Redesigning a nanobody against DipZ

The target is the DipZ thioredoxin-like C-terminal domain-containing protein from Actinomycetota, possibly a single domain of it: MPLNGFALDGVWRVADESATARGGSALEAHFQARRVFLVLSSKGNRRRAVRVLLDGRPVSAAEAGADVRDGRLEVAAQRLYRLVSLPEVEDRTLRLELPPDVTGYAFTFG

The starting binder is a nanobody, numbered sequentially along its chain: DVQLVESGGGLVQPGGSLRLSCAASESISSFIYVAWYRQGPGEQRELVAVILDNGKIVYADSVKGRFTISRDNAKNMVYLLMSNLRPEDTAVYYCNRDEEGPWGQGTQVTVSS

Predicted starting complex, target first:
């Protein structure tokens, strides 16, 4: 899903192929899929924690992708992060709450 | 089991070009994504480029403008065209669609005069 296929809250710096959180930043995406992935990076490869919510609640251990622990994703190196993994296809709303200097590039779903 | 096999690496002079190939044992039209990674001596594996099932492409900043990822669904191939190669591009290159593994043998790229 391209960046303009979802909603951005808060302050962001938007570029042609990415968006960087700048303050009070959140990203929401409505999806129909089993798994959700997002390419993310963190400025200077410094570890920064992103909160991962499904339908307004922190993702549970049963819903979390492999990179999410206790509803949080630690972003450092630029790579594909595994956010959500469900037993079957569901229609849900993802919300990410991002600290400044985390950059999002692209979603994909499975 | 889906197997991804890398090839096309070699020794090349700085400024040269190589095309790496990633051959899949199954139709790649069903893949959510395919990515190229590389691991240099003593380094962690890092993302080089990813092509998503929606056609979107993301490159690492260090290769943007020099490398091109592409896919050919009819041939079940993903390619990485590397141009203007530099010594710091020396690494074993891997293609993968699941960051946790299994990883293939990779293909060695060495950029040296």
């Amino acid at each position: 899903m391209p960046l303009n296929g979802f909603a951005l809250d808060g302050v962001w710096r938007v570029a042609d192929e990415s968006a960087t959180a700048r303050g009070g930043s959140a990203l929401e995406a409505h999806f129909q899929a089993r798994r959700v992935f997002l390419v993310l990076s963190s400025k200077g490869n410094r570890r920064r924690a992103v909160r991962v919510l499904l339908d307004g609640r922190p993702v549970s251990a049963a819903e979390a992708g492999a990179d999410v622990r206790d509803g949080r994703l630690e972003v450092a190196a630029q790579r594909l992060y595994r956010l959500v993994s469900l037993p079957e296809v569901e229609d849900r709303t993802l919300r990410l709450e991002l600290p400044p200097d985390v950059t999002g590039y692209a979603f994909t779903f499975g | 089991d889906v197997q991804l096999v890398e090839s096309g690496g070699g020794l090349v002079q700085p400024g040269g070009s190589l095309r790496l190939s990633c051959a899949a044992s199954e139709s790649i039209s069903s893949f959510i994504y395919v990515a190229w990674y590389r691991q240099g001596p003593g380094e962690q594996r890092e993302l080089v480029a990813v092509i998503l099932d929606n056609g979107k492409i993301v490159y690492a900043d260090s290769v943007k403008g020099r490398f091109t990822i592409s896919r050919d669904n009819a041939k079940n191939m993903v390619y990485l065209l590397m141009s203007n190669l530099r010594p710091e591009d020396t690494a074993v290159y891997y293609c993968n669609r699941d960051e946790e593994g299994p990883w293939g043998q990779g293909t060695q790229v060495t950029v040296s005069s």

All structures and binding effects described here come from computation, not from experiment.

Step 1. With isoleucine in place of the binder's Asn54, in CDR2, predicted affinity decreases. Asn54 only grazes the target's Phe107, and the variant cannot be placed on the target with confidence, so there are no new contacts to interpret. Isoleucine is branched close to the backbone and has no hydrogen-bonding group, and either feature might suit this loop position poorly. The starting design remains the current lead.

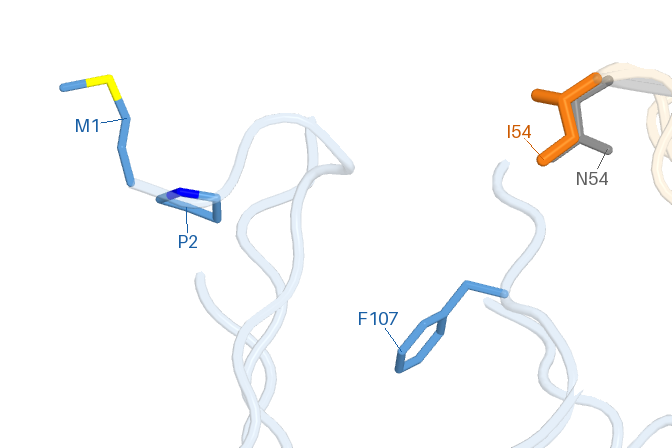
Isoleucine (orange) in place of Asn54 (gray), with the target's Met1, Pro2 and Phe107 in blue. Only one of the repeated predictions is pictured each time, with dashes for its possible hydrogen bonds; only those that persist from model to model count as bonds in the text.

Step 2. Isoleucine in place of Asn54, now together with leucine in place of Glu100 in CDR3, is predicted to impair binding. Again no reliable pose emerges. In the current lead, Glu100 lies against the target's Arg82 and forms a salt bridge with it, which uncharged leucine cannot do. Since the isoleucine is already unfavorable alone, the leucine's share is unknown. Neither replacement is kept.

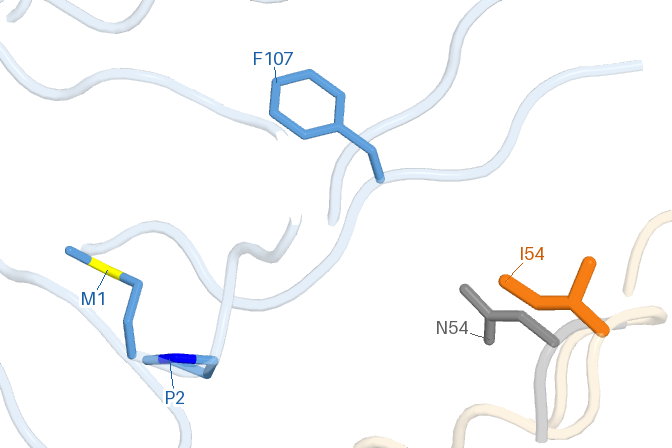
Isoleucine in place of Asn54, shown with the target's Met1, Pro2 and Phe107.

Step 3. Glutamine in place of Glu99, in CDR3, gives a predicted gain. The glutamate rests against the target's Arg79, whereas the glutamine packs against neighboring Leu80 and hydrogen-bonds to its backbone. The two side chains have nearly the same reach, but a neutral amide can donate a hydrogen bond and sits more easily beside a hydrophobic residue, which probably explains the gain. This variant becomes the current lead.

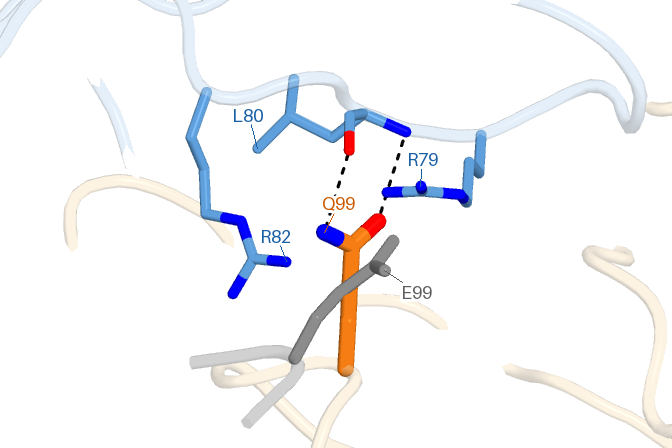
Glutamine in place of Glu99, shown with the target's Arg79, Leu80 and Arg82.

Step 4. Leucine in place of Lys56 in CDR2 and glycine in place of Asp98 in CDR3 together bring a large predicted loss. In the current lead, Lys56 leans on the target's Ala106, and Asp98 brushes its Arg82. The variant has no dependable pose. Glycine may loosen CDR3, and leucine lacks the length and charge of lysine, but the effects cannot be separated. Both replacements are dropped.

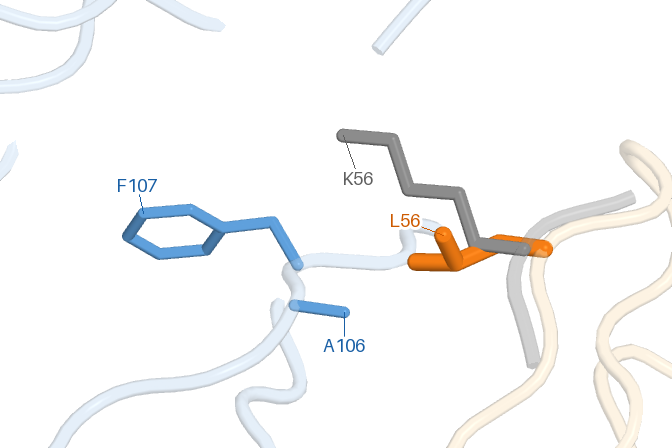
Leucine in place of Lys56, with the variant laid onto the earlier pose beside the target's Ala106 and Phe107.

Step 5. Valine in place of Asn54 and lysine in place of Tyr59, both in CDR2, are computed to be unfavorable. In the current lead, Asn54 now hydrogen-bonds to the backbone of the target's Phe107, while valine makes no lasting contact. Position 59 only skims the target's Gln78 with either side chain. A salt bridge between the binder's Lys64 and the target's Glu17 also disappears. The result echoes step 1, although the lysine may contribute, and the current lead stands.

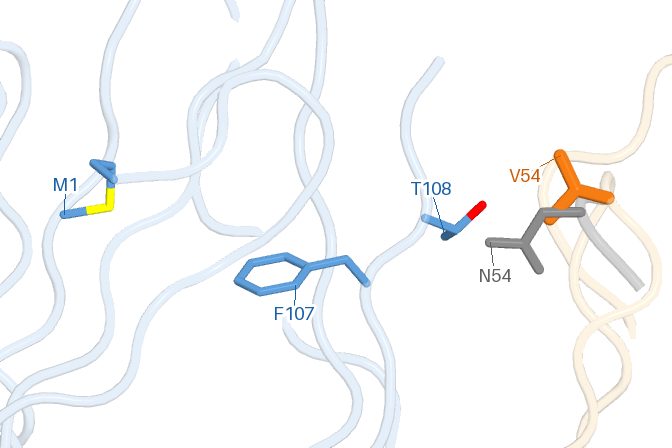
Valine in place of Asn54, shown with the target's Met1, Phe107 and Thr108.

Step 6. Predicted affinity decreases with isoleucine in place of Leu52, in CDR2. Leucine sits against the target's Thr108, and isoleucine reaches Phe37 and Leu80 as well, but the whole pose shifts. The binder's Tyr33 picks up the target's Arg82, its Leu47 meets Val39, and its Asp53 forms a salt bridge with Arg35. In exchange, the binder's Val58 leaves the target's Val39 and Tyr105, and Gln99 loses its hydrogen bond to the Leu80 backbone. The new contacts apparently do not repay the old ones, so leucine stays.

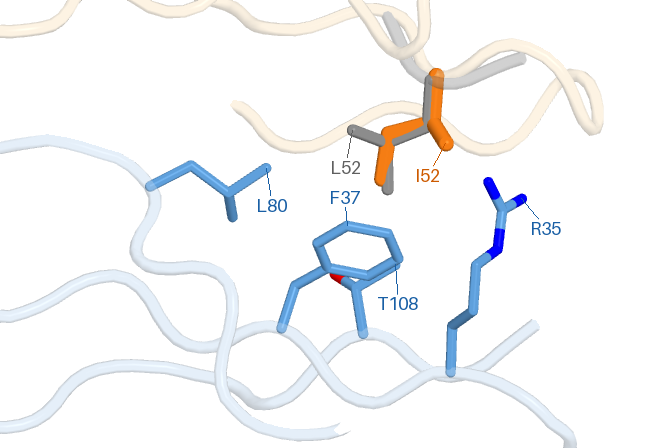
Isoleucine in place of Leu52, with the old binder laid onto the new pose beside the target's Arg35, Phe37, Leu80 and Thr108.

Step 7. Tyrosine in place of Asn54, combined with aspartate in place of Glu100, is predicted to improve binding. Tyrosine preserves the hydrogen bond to the backbone of the target's Phe107 and adds packing against Thr108. The shorter aspartate keeps the salt bridge with the target's Arg82, though it no longer packs against that residue. A plausible reading is that both polar links survive while the ring covers more surface, but neither replacement is tested alone. Both are carried forward in the current lead.

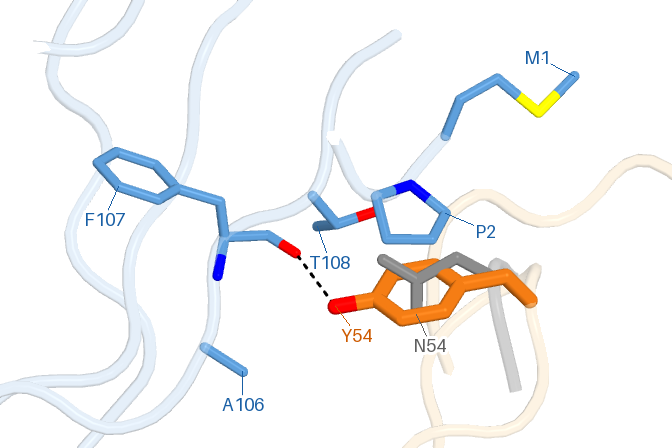
Tyrosine in place of Asn54, shown with target residues including Ala106, Phe107 and Thr108.

Step 8. Histidine in place of Ile57, in CDR2, produces a predicted loss. Isoleucine has no persistent contact with the target, and histidine comes only marginally within reach of the target's Glu17. The contacts do not explain the result, though Ile57 might help support the binder's own structure. It is retained.

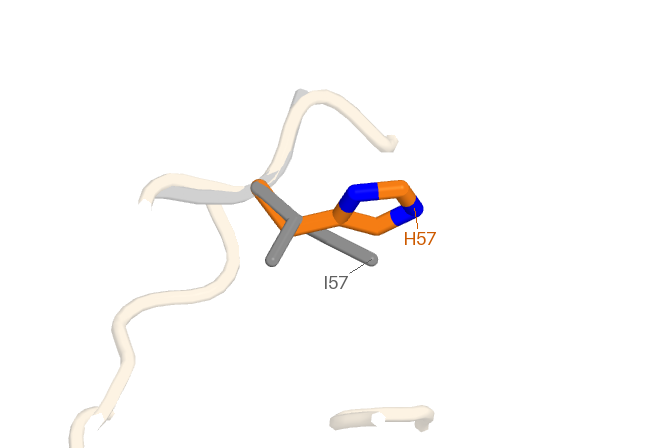
Histidine in place of Ile57, with no target residue close enough to be drawn.

Step 9. With glutamine in place of Leu52, predicted affinity decreases sharply. Glutamine still packs against the target's Thr108 and adds a hydrogen bond to it. Further away, the binder's Asp61 gains hydrogen bonds to the target's Gln78 and Tyr105, and its Gln99 to Arg79. However, the binder's Ile32 and Asp53 both lose hold of Thr108, and Tyr54 loses its bond to the Phe107 backbone. As in step 6, changing Leu52 disturbs other contacts, which suggests that its shape helps seat the surrounding residues. The current lead is unchanged.

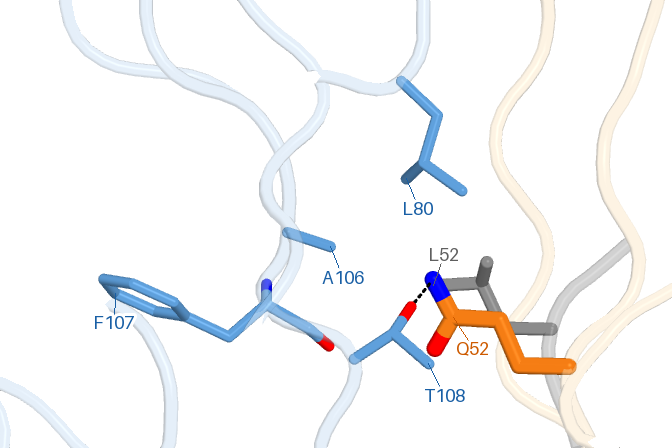
Glutamine in place of Leu52, shown with the target's Leu80, Ala106, Phe107 and Thr108.

Step 10. Arginine in place of Ile57 with proline in place of Asp100 is computed to be strongly unfavorable. The variant's position on the target is too uncertain to read contacts from. Proline cannot form the aspartate's salt bridge with the target's Arg82, and it restricts the CDR3 backbone. Yet step 8 shows that position 57 is sensitive even without a steady contact, so either replacement could be responsible. Neither is adopted.

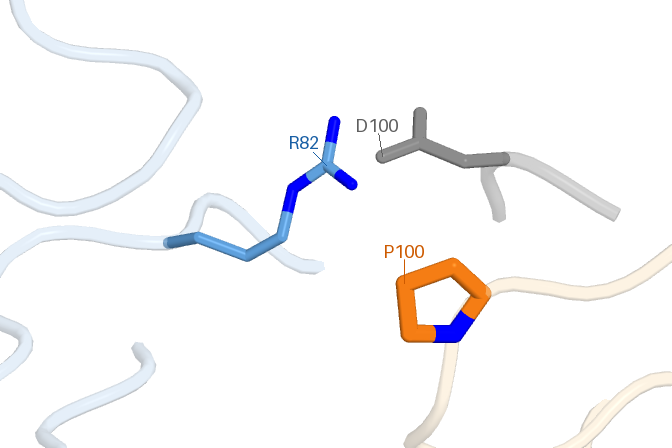
Proline in place of Asp100, with the variant laid onto the earlier pose beside the target's Arg82.

Step 11. Leucine in place of Ile32, in CDR1, together with glutamate in place of Gln99, is predicted to impair binding. Ile32 nestles against the target's Phe37, Thr108 and Gly110. Leucine keeps Phe37 and Gly110 but trades Thr108 for Phe109. Glutamate gives up the hydrogen bond to the target's Leu80 backbone and is left just brushing that residue. Because this reverses step 3, it could account for the loss, leaving the leucine's effect unresolved. The pair is discarded.

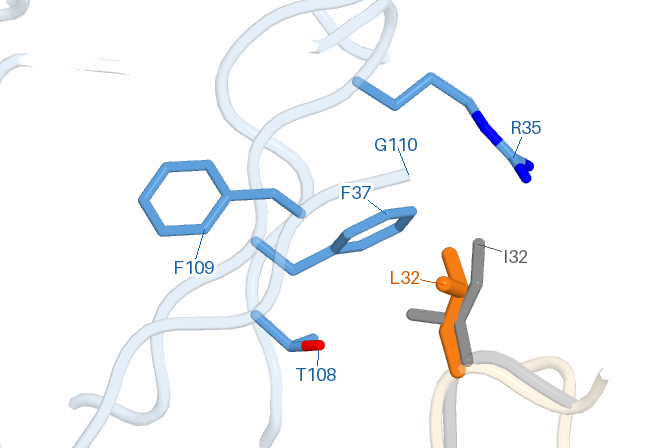
Leucine in place of Ile32, shown with the target's Arg35, Phe37, Thr108, Phe109 and Gly110.

Step 12. A large predicted loss follows from phenylalanine in place of Tyr33, in CDR1, and asparagine in place of Asp100. Either ring at position 33 lies against the target's Leu80. At position 100, the salt bridge with the target's Arg82 becomes a hydrogen bond from a neutral side chain. Losing the charge pair is the more visible change, but the missing tyrosine hydroxyl may matter too. The current lead keeps both residues.

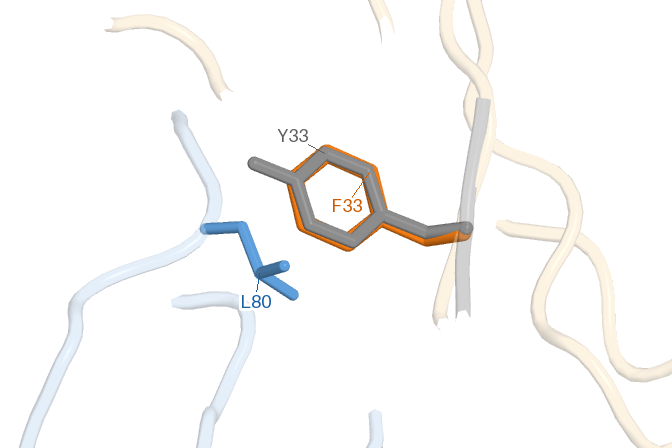
Phenylalanine in place of Tyr33, shown with the target's Leu80.

Step 13. Asparagine in place of Ile32 is predicted to impair binding severely. The packing against the target's Phe37, Thr108 and Gly110 is gone. Instead, the new residue hydrogen-bonds to Thr108 through its own backbone and to the backbone of Phe109 through its side chain. Polar groups must shed water to make such bonds, so these probably return less than burying isoleucine beside an aromatic ring does. The replacement is rejected.

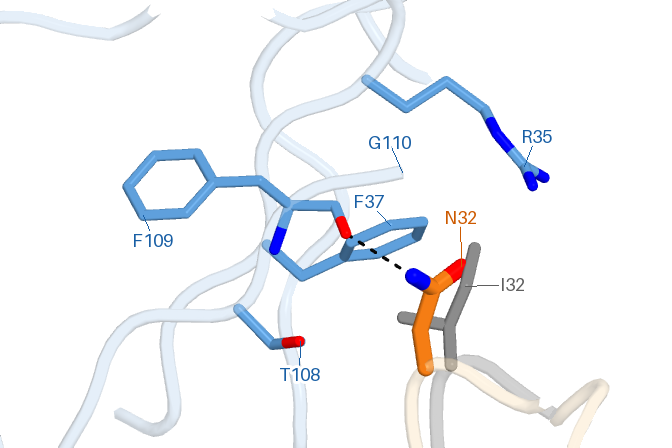
Asparagine in place of Ile32, shown with the target's Arg35, Phe37, Thr108, Phe109 and Gly110.

Step 14. With aspartate in place of Gln99, predicted affinity decreases markedly. Aspartate forms a salt bridge with the target's Arg79 and packs against Arg82, while the binder's Tyr33 gains contact with the target's Phe37. However, the packing and backbone hydrogen bond at Leu80 both vanish. An acid looks attractive between arginines, but this result and step 3 suggest that engaging Leu80 is worth more than complementing their charge. Glutamine is kept.

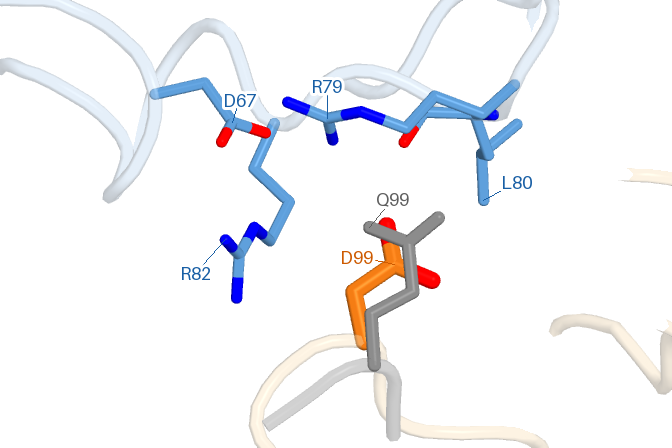
Aspartate in place of Gln99, shown with the target's Asp67, Arg79, Leu80 and Arg82.

Step 15. Glutamate in place of Tyr33 and arginine in place of Gln99 are together computed to be highly unfavorable. Both original residues press against the target's Leu80, and the variant yields no trustworthy pose. Charges may be poorly tolerated beside that leucine, and the new arginine could be repelled by the target's Arg79 and Arg82. Neither idea is tested separately, and the current lead stands.

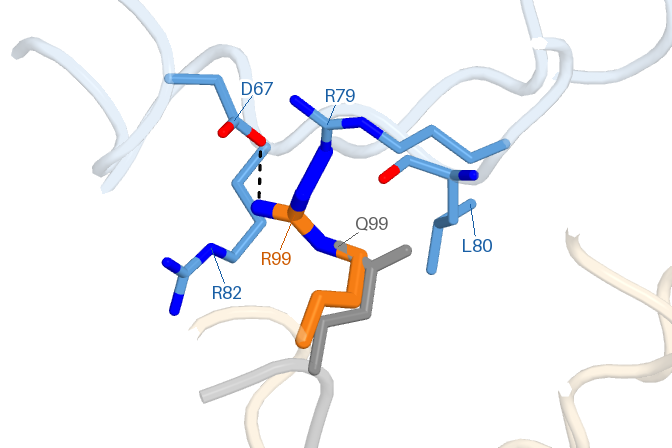
Arginine in place of Gln99, shown with the target's Asp67, Arg79, Leu80 and Arg82.

Step 16. Proline in place of Ile32, along with phenylalanine in place of Ile57, gives a predicted loss. Proline maintains packing on the target's Phe37 and Gly110, and it meets Thr108 through a backbone hydrogen bond instead of packing. Phenylalanine, like the isoleucine it replaces, makes no stable contact. The binder's Tyr33 reaches the target's Phe37, and its Lys56 leaves Ala106 to take over the Phe107 backbone bond from Tyr54. The loss is milder than in step 13, perhaps because proline preserves some nonpolar contact. Neither replacement goes forward.

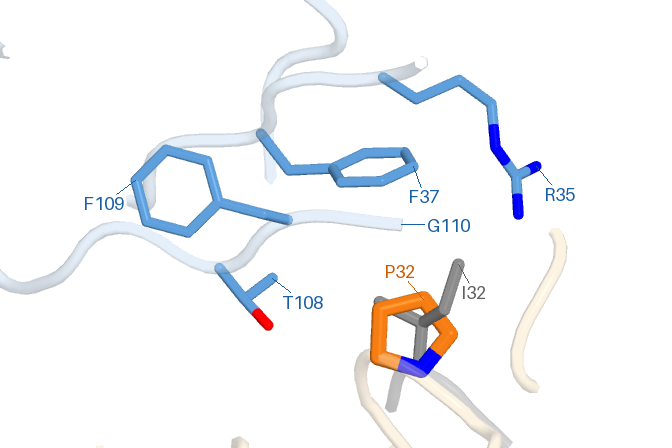
Proline in place of Ile32, shown with the target's Arg35, Phe37, Thr108, Phe109 and Gly110.

Step 17. Asparagine in place of Asp53, in CDR2, plus glycine in place of Gln99, leads to a steep predicted loss. Position 53 hydrogen-bonds to the target's Thr108 with either side chain. Glycine, having no side chain, abandons the target's Leu80 and only grazes Arg82. That fits the other results at position 99, although removing the charge of Asp53 may also carry a cost. Both are set aside.

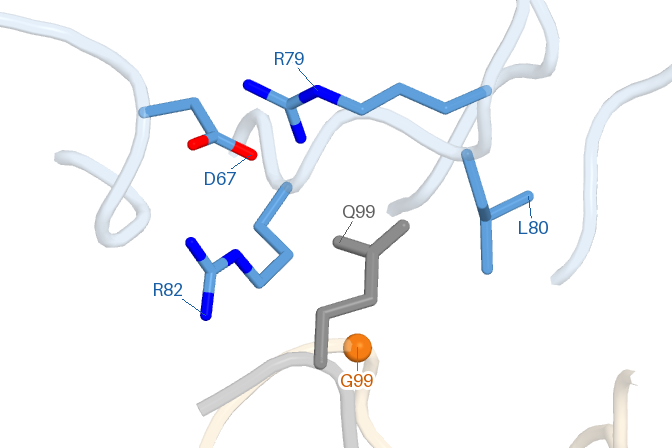
Glycine in place of Gln99, shown with the target's Asp67, Arg79, Leu80 and Arg82.

Step 18. Serine in place of Ile32 is computed to be very unfavorable. Like asparagine, it exchanges the isoleucine's packing for hydrogen bonds to the target's Thr108 and the Phe109 backbone. The binder's Tyr33 gains packing against the target's Phe37 and Thr108, but this evidently does not compensate. The agreement with step 13 strengthens the inference that position 32 needs nonpolar bulk, and isoleucine stays.

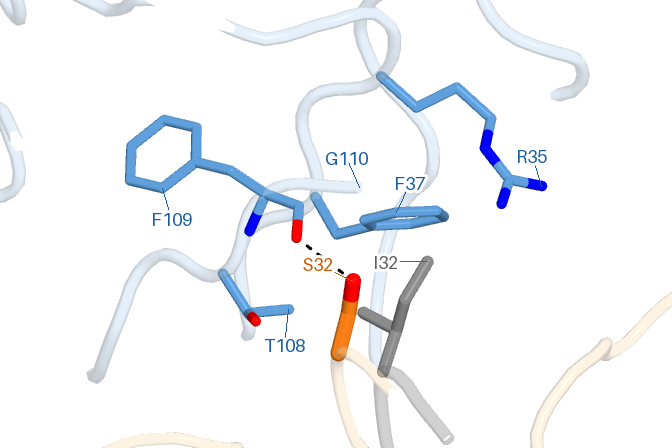
Serine in place of Ile32, shown with the target's Arg35, Phe37, Thr108, Phe109 and Gly110.

Step 19. Predicted affinity decreases with threonine in place of Gln99. Threonine hydrogen-bonds to the target's Arg82 but loses both the packing and the backbone bond at Leu80. It is neutral and polar like glutamine, yet shorter, which suggests that reach matters here as well as chemistry. The current lead keeps glutamine.

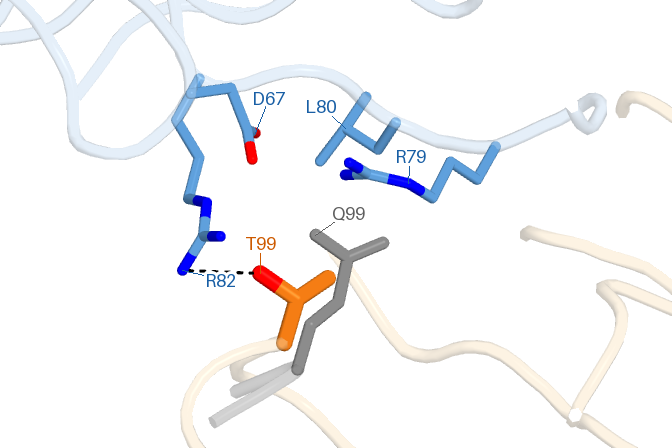
Threonine in place of Gln99, shown with the target's Asp67, Arg79, Leu80 and Arg82.

The best design overall is the one from step 7, with tyrosine in place of Asn54, glutamine in place of Glu99 and aspartate in place of Glu100. It shows a large predicted gain over the start, and its modelled interface is moderately confident.

Its sequence is: DVQLVESGGGLVQPGGSLRLSCAASESISSFIYVAWYRQGPGEQRELVAVILDYGKIVYADSVKGRFTISRDNAKNMVYLLMSNLRPEDTAVYYCNRDQDGPWGQGTQVTVSS

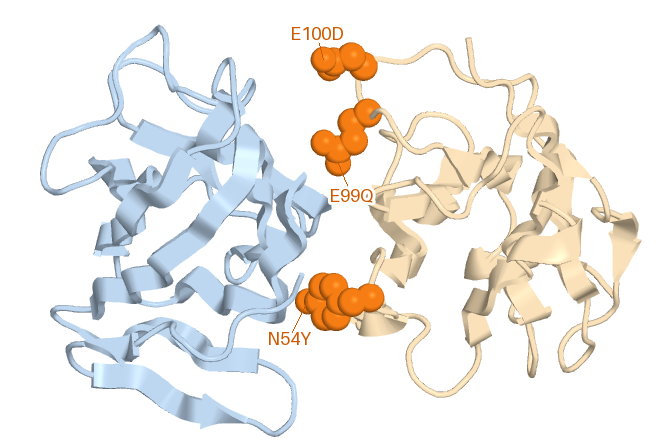
The final complex, with the target in pale blue, the binder in pale orange and the side chains that differ from the start as orange spheres.

On this target, the predictions favor a binder that combines nonpolar packing with well-placed hydrogen bonds on a site made mostly of strands. Around the target's Phe37, Thr108 and Gly110, they favor hydrophobic bulk at binder position 32, where isoleucine does best. In CDR2 they favor leucine at 52 against Thr108, with Asp53 hydrogen-bonding to the same residue. Position 54 appears to suit a side chain that can bond to the Phe107 backbone, and tyrosine also packs against Thr108.

At the target's Leu80, the predictions favor the ring of the binder's Tyr33 and a long, neutral hydrogen-bond donor at 99, namely glutamine. An acid at 100 pairs with the target's Arg82, although the evidence for positions 33 and 100 comes only from combined replacements. The remaining interface places the binder's Lys56 on the target's Ala106, Val58 on Val39 and Tyr105, Leu47 on Gln78 and Arg79, and the Tyr59 backbone in a hydrogen bond with Gln78.

The predictions argue against small polar residues at binder position 32, isoleucine or glutamine at 52, branched aliphatic residues at 54, and acidic or short side chains at 99. They also favor leaving Ile57 alone, even though it makes no steady contact. Above all, they discourage adding a hydrogen bond or salt bridge at the expense of the existing fit around the target's Phe37, Leu80 and Thr108.